Engineer: What surface of the target does the binder cover?

Analyst: The target is a CENP-V/GFA domain-containing protein from Leotiomycetes fungi, possibly just one domain of it. The binder, a nanobody, lies across several strands and their neighbouring loops, with tyrosine and valine side chains in the middle and polar groups around them. Every structure and outcome here is computed, and none rests on a binding measurement.

Engineer: Here are the sequences, numbered straight along each chain with no antibody scheme.

Target: MSTTTLVASEIIYGSCNCGRIVVSLPRSSLPSSVTICHCSNCRKSSGSLFAVNIATSMESINIEGAAKFHVDIAASGNSVKQYFCGACGSAIMNVVAIHPEQCILKGGLFVTSGVRLPAPGREQFWRNAEHWERPFPGVTPID

Starting nanobody: EVQLVESGGGLVQAGGSLRLSCVASGIDIDRGPRAWYRQPPGNERDWVATIALRRAFYADSVKGRFTVSRDNAKNTLYLQMNSLEPEDTATYYCWDYLNGIWGQGTLVTVSS

Structure prediction before any mutation:
Amino acid sequence: MSTTTLVASEIIYGSCNCGRIVVSLPRSSLPSSVTICHCSNCRKSSGSLFAVNIATSMESINIEGAAKFHVDIAASGNSVKQYFCGACGSAIMNVVAIHPEQCILKGGLFVTSGVRLPAPGREQFWRNAEHWERPFPGVTPID
Amino acid sequence: EVQLVESGGGLVQAGGSLRLSCVASGIDIDRGPRAWYRQPPGNERDWVATIALRRAFYADSVKGRFTVSRDNAKNTLYLQMNSLEPEDTATYYCWDYLNGIWGQGTLVTVSS
């Protein structure tokens, strides 16, 4: 356990909007930065014009509750399972079929967790951005 | 309106037990993760325990002595505190990760 941090535990917790799905992982398992993704799949599945993607290992996370999934083809051409809450629709994570040991958690899970997410370190598929969007500070977007 | 109200604090001698309650209104307590934190006098809030849906996690300082649980029928989160020690003296708060809200707190004083 962290010795003195008043709002942070060693484990961080995220949930879907209705609370039926709870995701937990060690704070040390957060990547050093998040990825901002503007691919069509991320835009449609997030309900926004980009996704905030938190890449980590499947063995690092715990999921309680029964998430549903939809199988789709990612921009890379690979099959991806998109997990979501069947009751409230919140996006949970993506798992690419050829890398089942990895998962991409969706940043919205953690908005009320009491934890600040890492800053973006990568912004991709920028070619899909609306003309009025600006890239996040500190990163050079790539197509 | 979503509210969390803690109760059950008081003065207890070392070695004793207390059970704290956190009654929720405007939300179902059986959804999302819930936690207990405590703030010792003059110090920052420290994490005590969290219950996800079914799994519970505890700070090292309280493992084996404290148990967090939910009672869905009463819409209440509990913290059973056994073998209390003077260093457990603090204001205890419940925290709702789902809505990002705190209760008002309940004071526990453990005398030696």

We compare each mutant with the parent sequence, the best design so far. Is glutamine in place of the binder's Arg31 worth pursuing for binding?

Analyst: No, it is predicted to bind worse. Arg31, in CDR1, rests against the target's Gly19 and Arg20. Glutamine removes a positive charge close to another, which looks helpful, but the mutant has no reliable pose. Arginine's long side chain may be worth more than the repulsion costs.

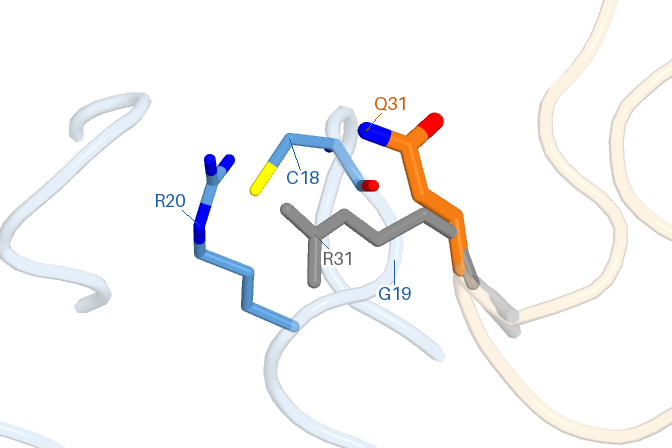
Glutamine in place of Arg31, laid onto the earlier design's pose near target Gly19 and Arg20, with the old side chain gray, the new one orange and target residues blue. Throughout, dashed lines are the polar contacts of just the one model drawn; the text counts only contacts that most of the models share.

Engineer: Is the mutant with asparagine in place of Leu53 predicted to be the better binder?

Analyst: No, predicted worse. This CDR2 leucine lies against the target's Val22 and Glu64, and its backbone hydrogen-bonds to Glu64. With asparagine, no dependable pose emerges. A small polar amide is probably a poor partner for the valine.

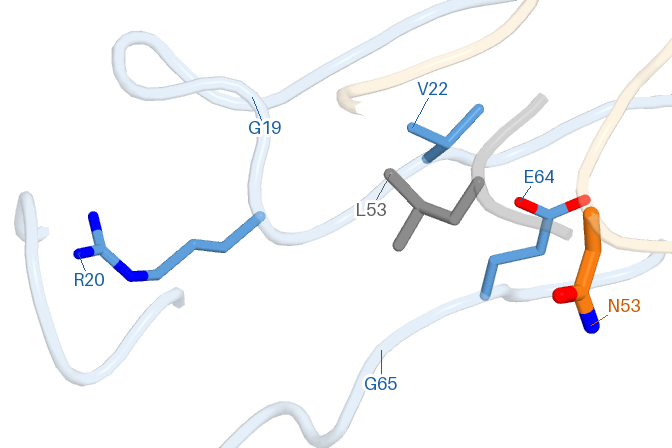
Asparagine in place of Leu53, with target Val22 and Glu64.

Engineer: Would phenylalanine in place of Leu98 improve our hit?

Analyst: No, the prediction is a setback. Leu98, in CDR3, sits against the target loop at Cys18 and Gly19. The mutant cannot be placed with confidence, perhaps because a rigid ring fits that loop less well.

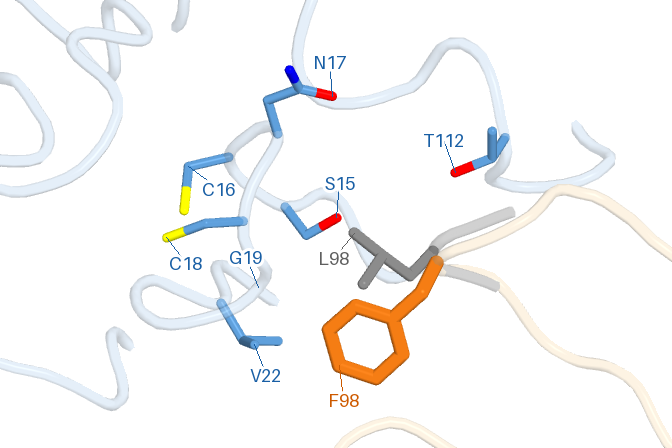
Phenylalanine in place of Leu98, with target Asn17, Cys18 and Gly19.

Engineer: Is glycine in place of Arg31 worth pursuing?

Analyst: No, its computed binding is weaker, and its pose is uncertain. Glycine leaves no side chain to meet the target's Gly19 and Arg20, and it may loosen CDR1. Again, removing the charge is not enough.

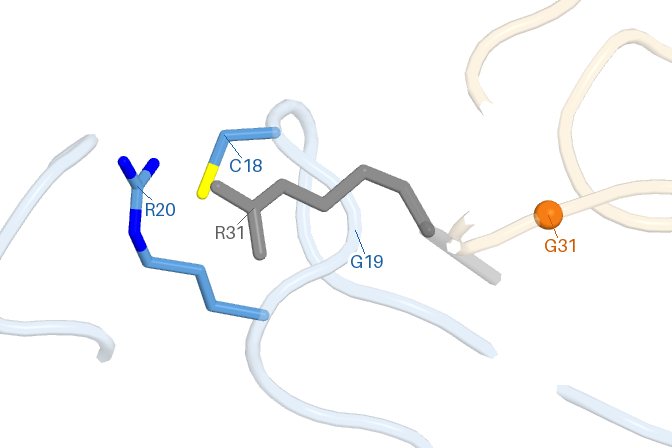
Glycine in place of Arg31, with target Gly19 and Arg20.

Engineer: Does isoleucine in place of Leu53 make a better binder?

Analyst: No, it is predicted to be worse, with no trustworthy pose. Isoleucine is as hydrophobic as leucine but branches nearer the backbone. That suggests the fit against the target's Val22 and Glu64 depends on shape as well.

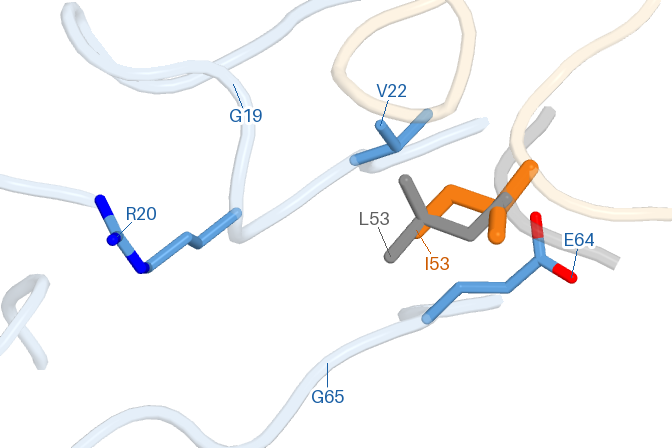
Isoleucine in place of Leu53, with target Val22 and Glu64.

Engineer: Would moving to asparagine in place of Leu98 be an improvement?

Analyst: No, it is a predicted step back, and the binding position is again unresolved. Asparagine is close to leucine in size but polar, so it may lose the nonpolar contact with the target's Cys18 and Gly19.

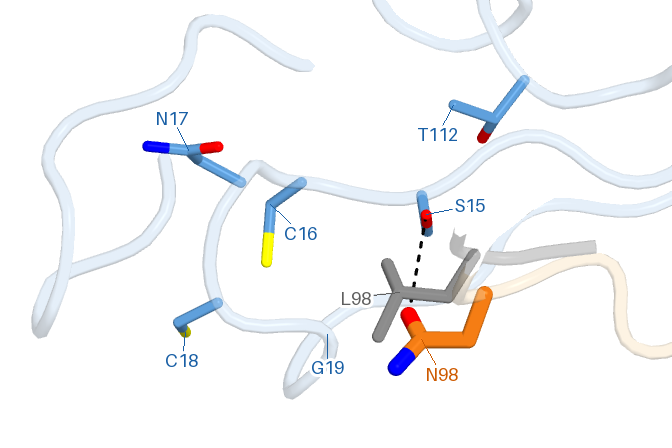
Asparagine in place of Leu98, with target Cys18 and Gly19.

Engineer: Is aspartate in place of Phe57 worth pursuing for binding?

Analyst: Yes, it is predicted to bind far better. Phenylalanine at this CDR2 position simply leans on the target's Tyr13. Aspartate keeps that contact, reaches Ile11 and hydrogen-bonds to Tyr13. A carboxylate is a good partner for a tyrosine hydroxyl, and the new bond plausibly explains the gain.

There are losses elsewhere. The binder's Tyr37 leaves the target's Leu6, and the binder's Arg55 gives up its hydrogen bond to Asn62 and its packing against Glu64. Even so, the Asp57 mutant becomes the parent sequence.

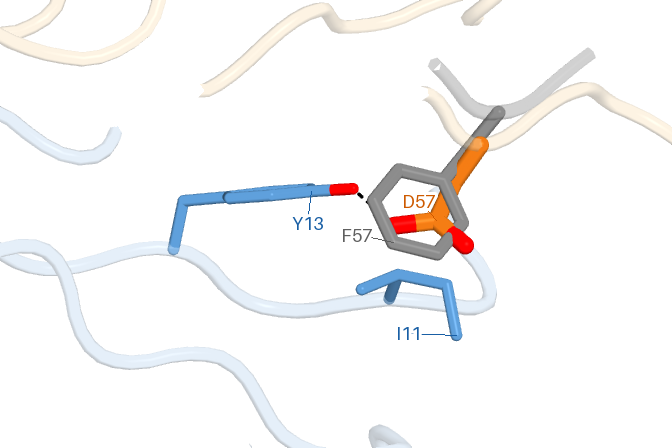
Aspartate in place of Phe57, with target Ile11 and Tyr13.

Engineer: Is threonine in place of Ala56 predicted to be better than this new parent?

Analyst: No, predicted comparable. Neither residue at this CDR2 position makes lasting contact with the target. The binder's Tyr37 and Trp102 pick up contact with the target's Leu6, without evident benefit, so Ala56 stays.

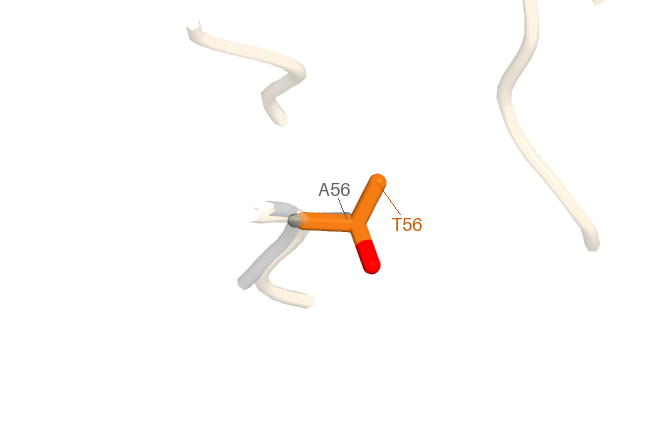
Threonine in place of Ala56, with no target residue close enough to draw.

Engineer: Would lysine in place of Arg54 improve our hit?

Analyst: No, it is a lateral change in the predictions. This CDR2 residue hydrogen-bonds to the target's Glu64 through its backbone, which lysine does equally. The swap also keeps the positive charge, so little changes. Arg54 stays.

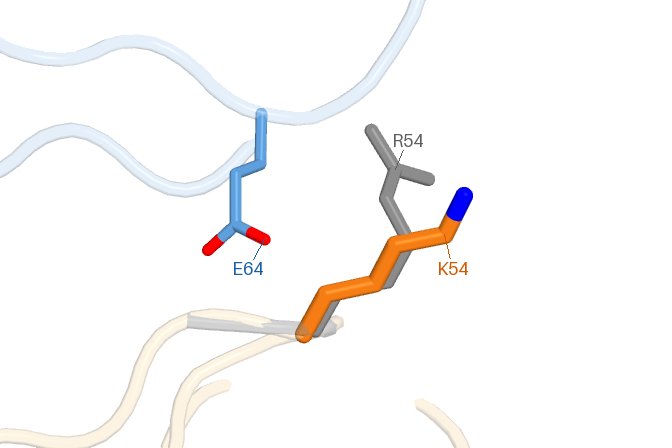
Lysine in place of Arg54, with target Glu64.

Engineer: Is tyrosine in place of Thr50 worth pursuing?

Analyst: No, it is expected to bind far worse. Thr50, in CDR2, tucks against the target's Tyr13. Tyrosine touches both Tyr13 and Ser9, while the binder's Leu98 loses contact with Cys18. The large ring may crowd a spot suited to a small residue, so touching more of the target need not help.

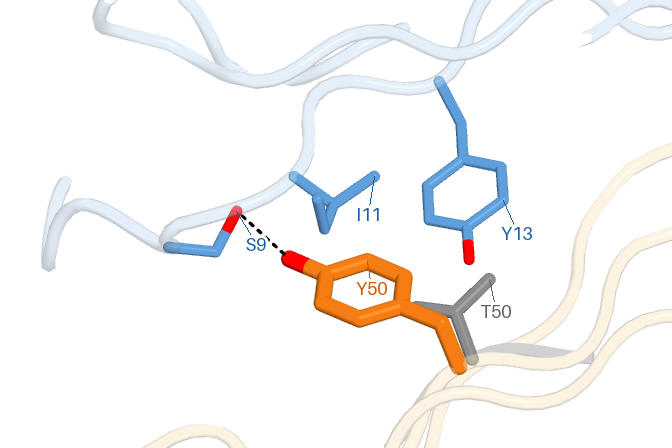
Tyrosine in place of Thr50, with target Ser9, Ile11 and Tyr13.

Engineer: Is the mutant with histidine in place of Arg34 the better binder?

Analyst: Yes, predicted better, though the contacts do not explain why. Neither residue at this CDR1 position touches the target consistently, and the binder's Leu98 loses its Cys18 contact here too. An indirect effect on the nanobody's own structure is possible. His34 joins Asp57 in the parent sequence.

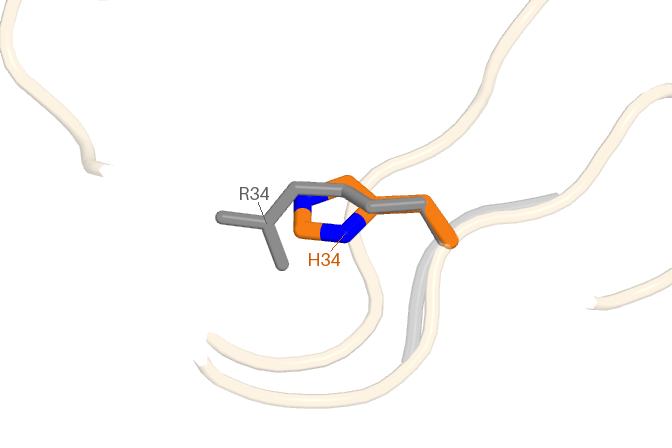
Histidine in place of Arg34, with no target residue close enough to draw.

Engineer: On this parent, would phenylalanine in place of Leu98 be an improvement?

Analyst: No, it is a large predicted setback. Leu98 now rests on the target's Gly19, and its backbone hydrogen-bonds to Thr112. Phenylalanine loses both interactions and meets Asn17 instead. The ring apparently cannot sit where leucine does, which fits the earlier result for this swap.

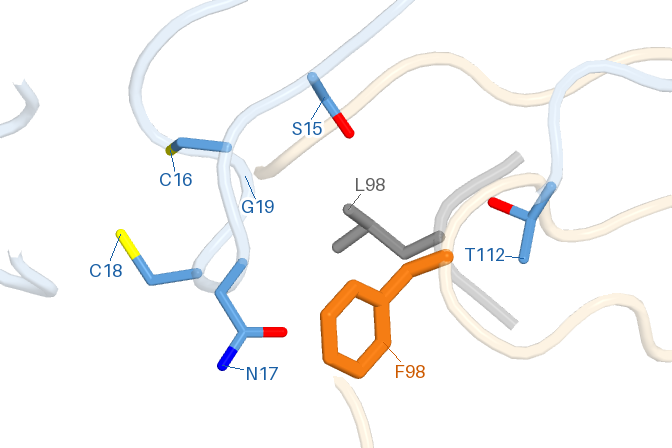
Phenylalanine in place of Leu98, with target Asn17, Gly19 and Thr112.

Engineer: Is proline in place of Leu53 worth pursuing for binding?

Analyst: No, modelled binding is worse. Proline still touches the target's Glu64 but loses Val22 and the backbone hydrogen bond, and it has no backbone NH to donate. The binder's Ala52 also leaves Val22, and Leu98 loses its bond to Thr112.

New interactions do not compensate: the binder's Trp47 and Asp60 engage the target's Glu10, and Trp95 hydrogen-bonds to the Thr112 backbone. Taken with asparagine and isoleucine, this points to a need for leucine's particular shape.

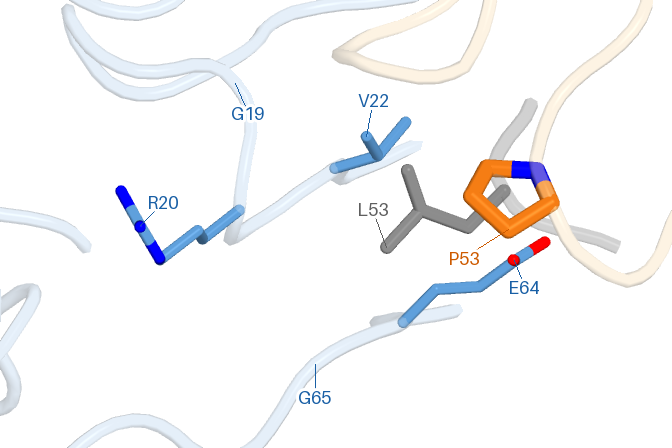
Proline in place of Leu53, with target Val22 and Glu64.

Engineer: Is serine in place of Arg31 predicted to be better?

Analyst: No, predicted far worse. Serine keeps no steady hold on the target's Gly19 or Arg20, and the nanobody shifts. The backbone hydrogen bond between the binder's Gly32 and Gly19 disappears, and Ala52 moves from Val22 to Tyr13.

The binder's Trp47 gains contact with Glu10, Trp95 bonds to the Thr112 backbone, and Asp60 escapes the like charge of Glu10, but these do not rescue it. Since glutamine and glycine also fare worse, arginine's reach probably helps anchor CDR1.

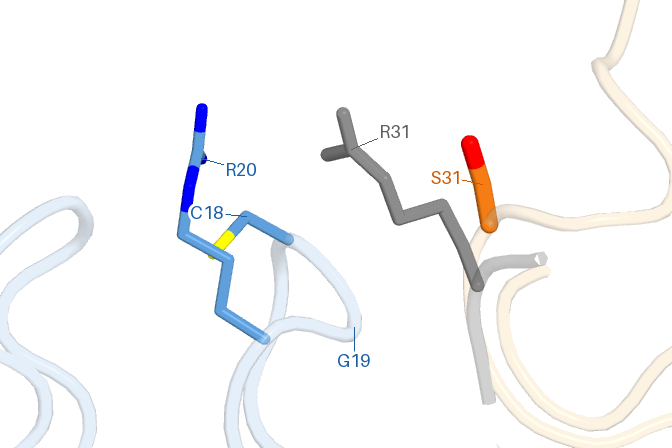
Serine in place of Arg31, with target Gly19 and Arg20.

Engineer: Would arginine in place of Pro33 improve our hit?

Analyst: No, the computed result is a major setback. Pro33, in CDR1, nestles against the target's Tyr13 and Val22, and the mutant finds no convincing pose. A long, charged side chain is probably hard to fit on this largely nonpolar patch, and the loop loses proline's rigidity.

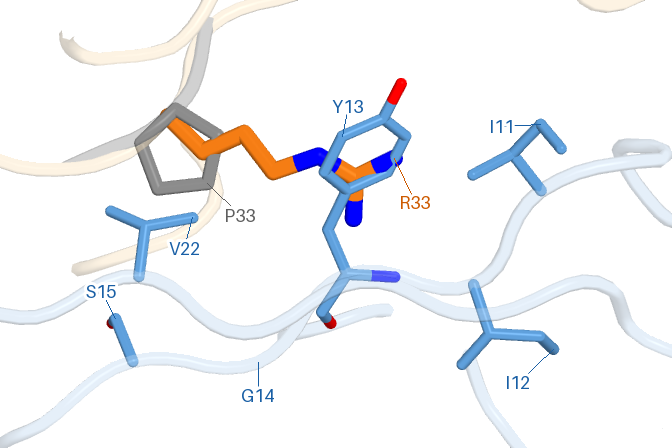
Arginine in place of Pro33, laid onto the earlier design's pose near target Tyr13 and Val22.

Engineer: Is tryptophan in place of Tyr97 worth pursuing?

Analyst: No, it is predicted to bind far worse. Tyr97, in CDR3, lies against the target's Tyr13 and Ser113, with a backbone hydrogen bond to Thr112. Tryptophan keeps that bond and the Tyr13 contact but packs against Thr112 instead of Ser113, while the binder's Ala52 gains contact with Tyr13. These modest changes do not clearly explain so large a drop, though the bigger ring may fit awkwardly.

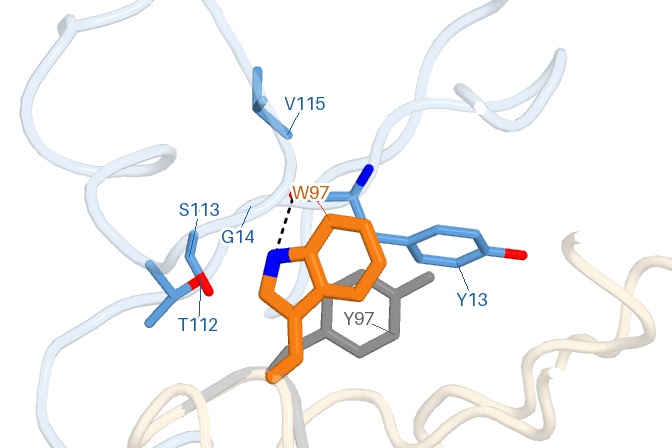
Tryptophan in place of Tyr97, with target Tyr13, Thr112 and Ser113.

Engineer: Which design is best overall?

Analyst: The one with aspartate in place of Phe57 and histidine in place of Arg34. It is predicted to bind far better than the start, with a confidently modelled interface.

Final nanobody: EVQLVESGGGLVQAGGSLRLSCVASGIDIDRGPHAWYRQPPGNERDWVATIALRRADYADSVKGRFTVSRDNAKNTLYLQMNSLEPEDTATYYCWDYLNGIWGQGTLVTVSS

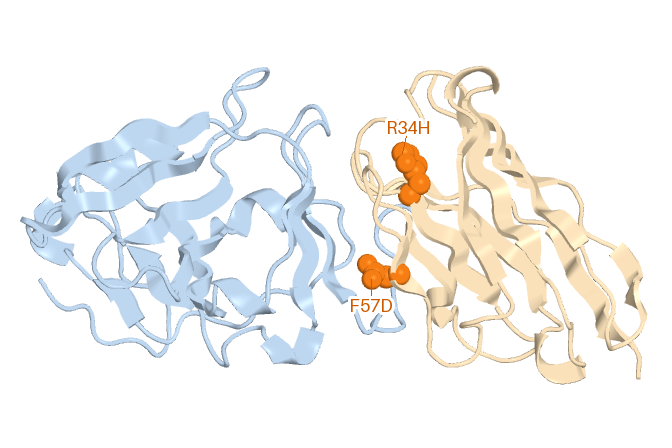
The whole final complex, with the target pale blue, the binder pale orange and the changed side chains, His34 and Asp57, as orange spheres.

Engineer: What does this target want from a binder?

Analyst: The predictions favor a close fit around the target's Tyr13. On the binder, that means compact Pro33 and Thr50, the ring of Tyr97 and a hydrogen-bonding partner in Asp57. They also favor Leu53 against the target's Val22, Leu98 against Gly19, and long Arg31 beside Gly19 and Arg20 despite the like charge. His34 is preferred to arginine for reasons that remain unclear.

Backbone hydrogen bonds run from the binder's Gly32 to the target's Gly19, from residues 53 to 55 to Glu64, and from residues 97 and 98 to Thr112. The binder's Trp95 covers Thr112 to Gly114, and its framework Glu44 and Trp47 touch Val7 and Ser9, though no swap tests those residues. Binder positions 54 and 56 tolerate the mild changes tried.

The predictions argue against bulkier side chains at binder positions 33, 50, 97 and 98, against shortening Arg31, and against making either leucine polar or reshaping Leu53.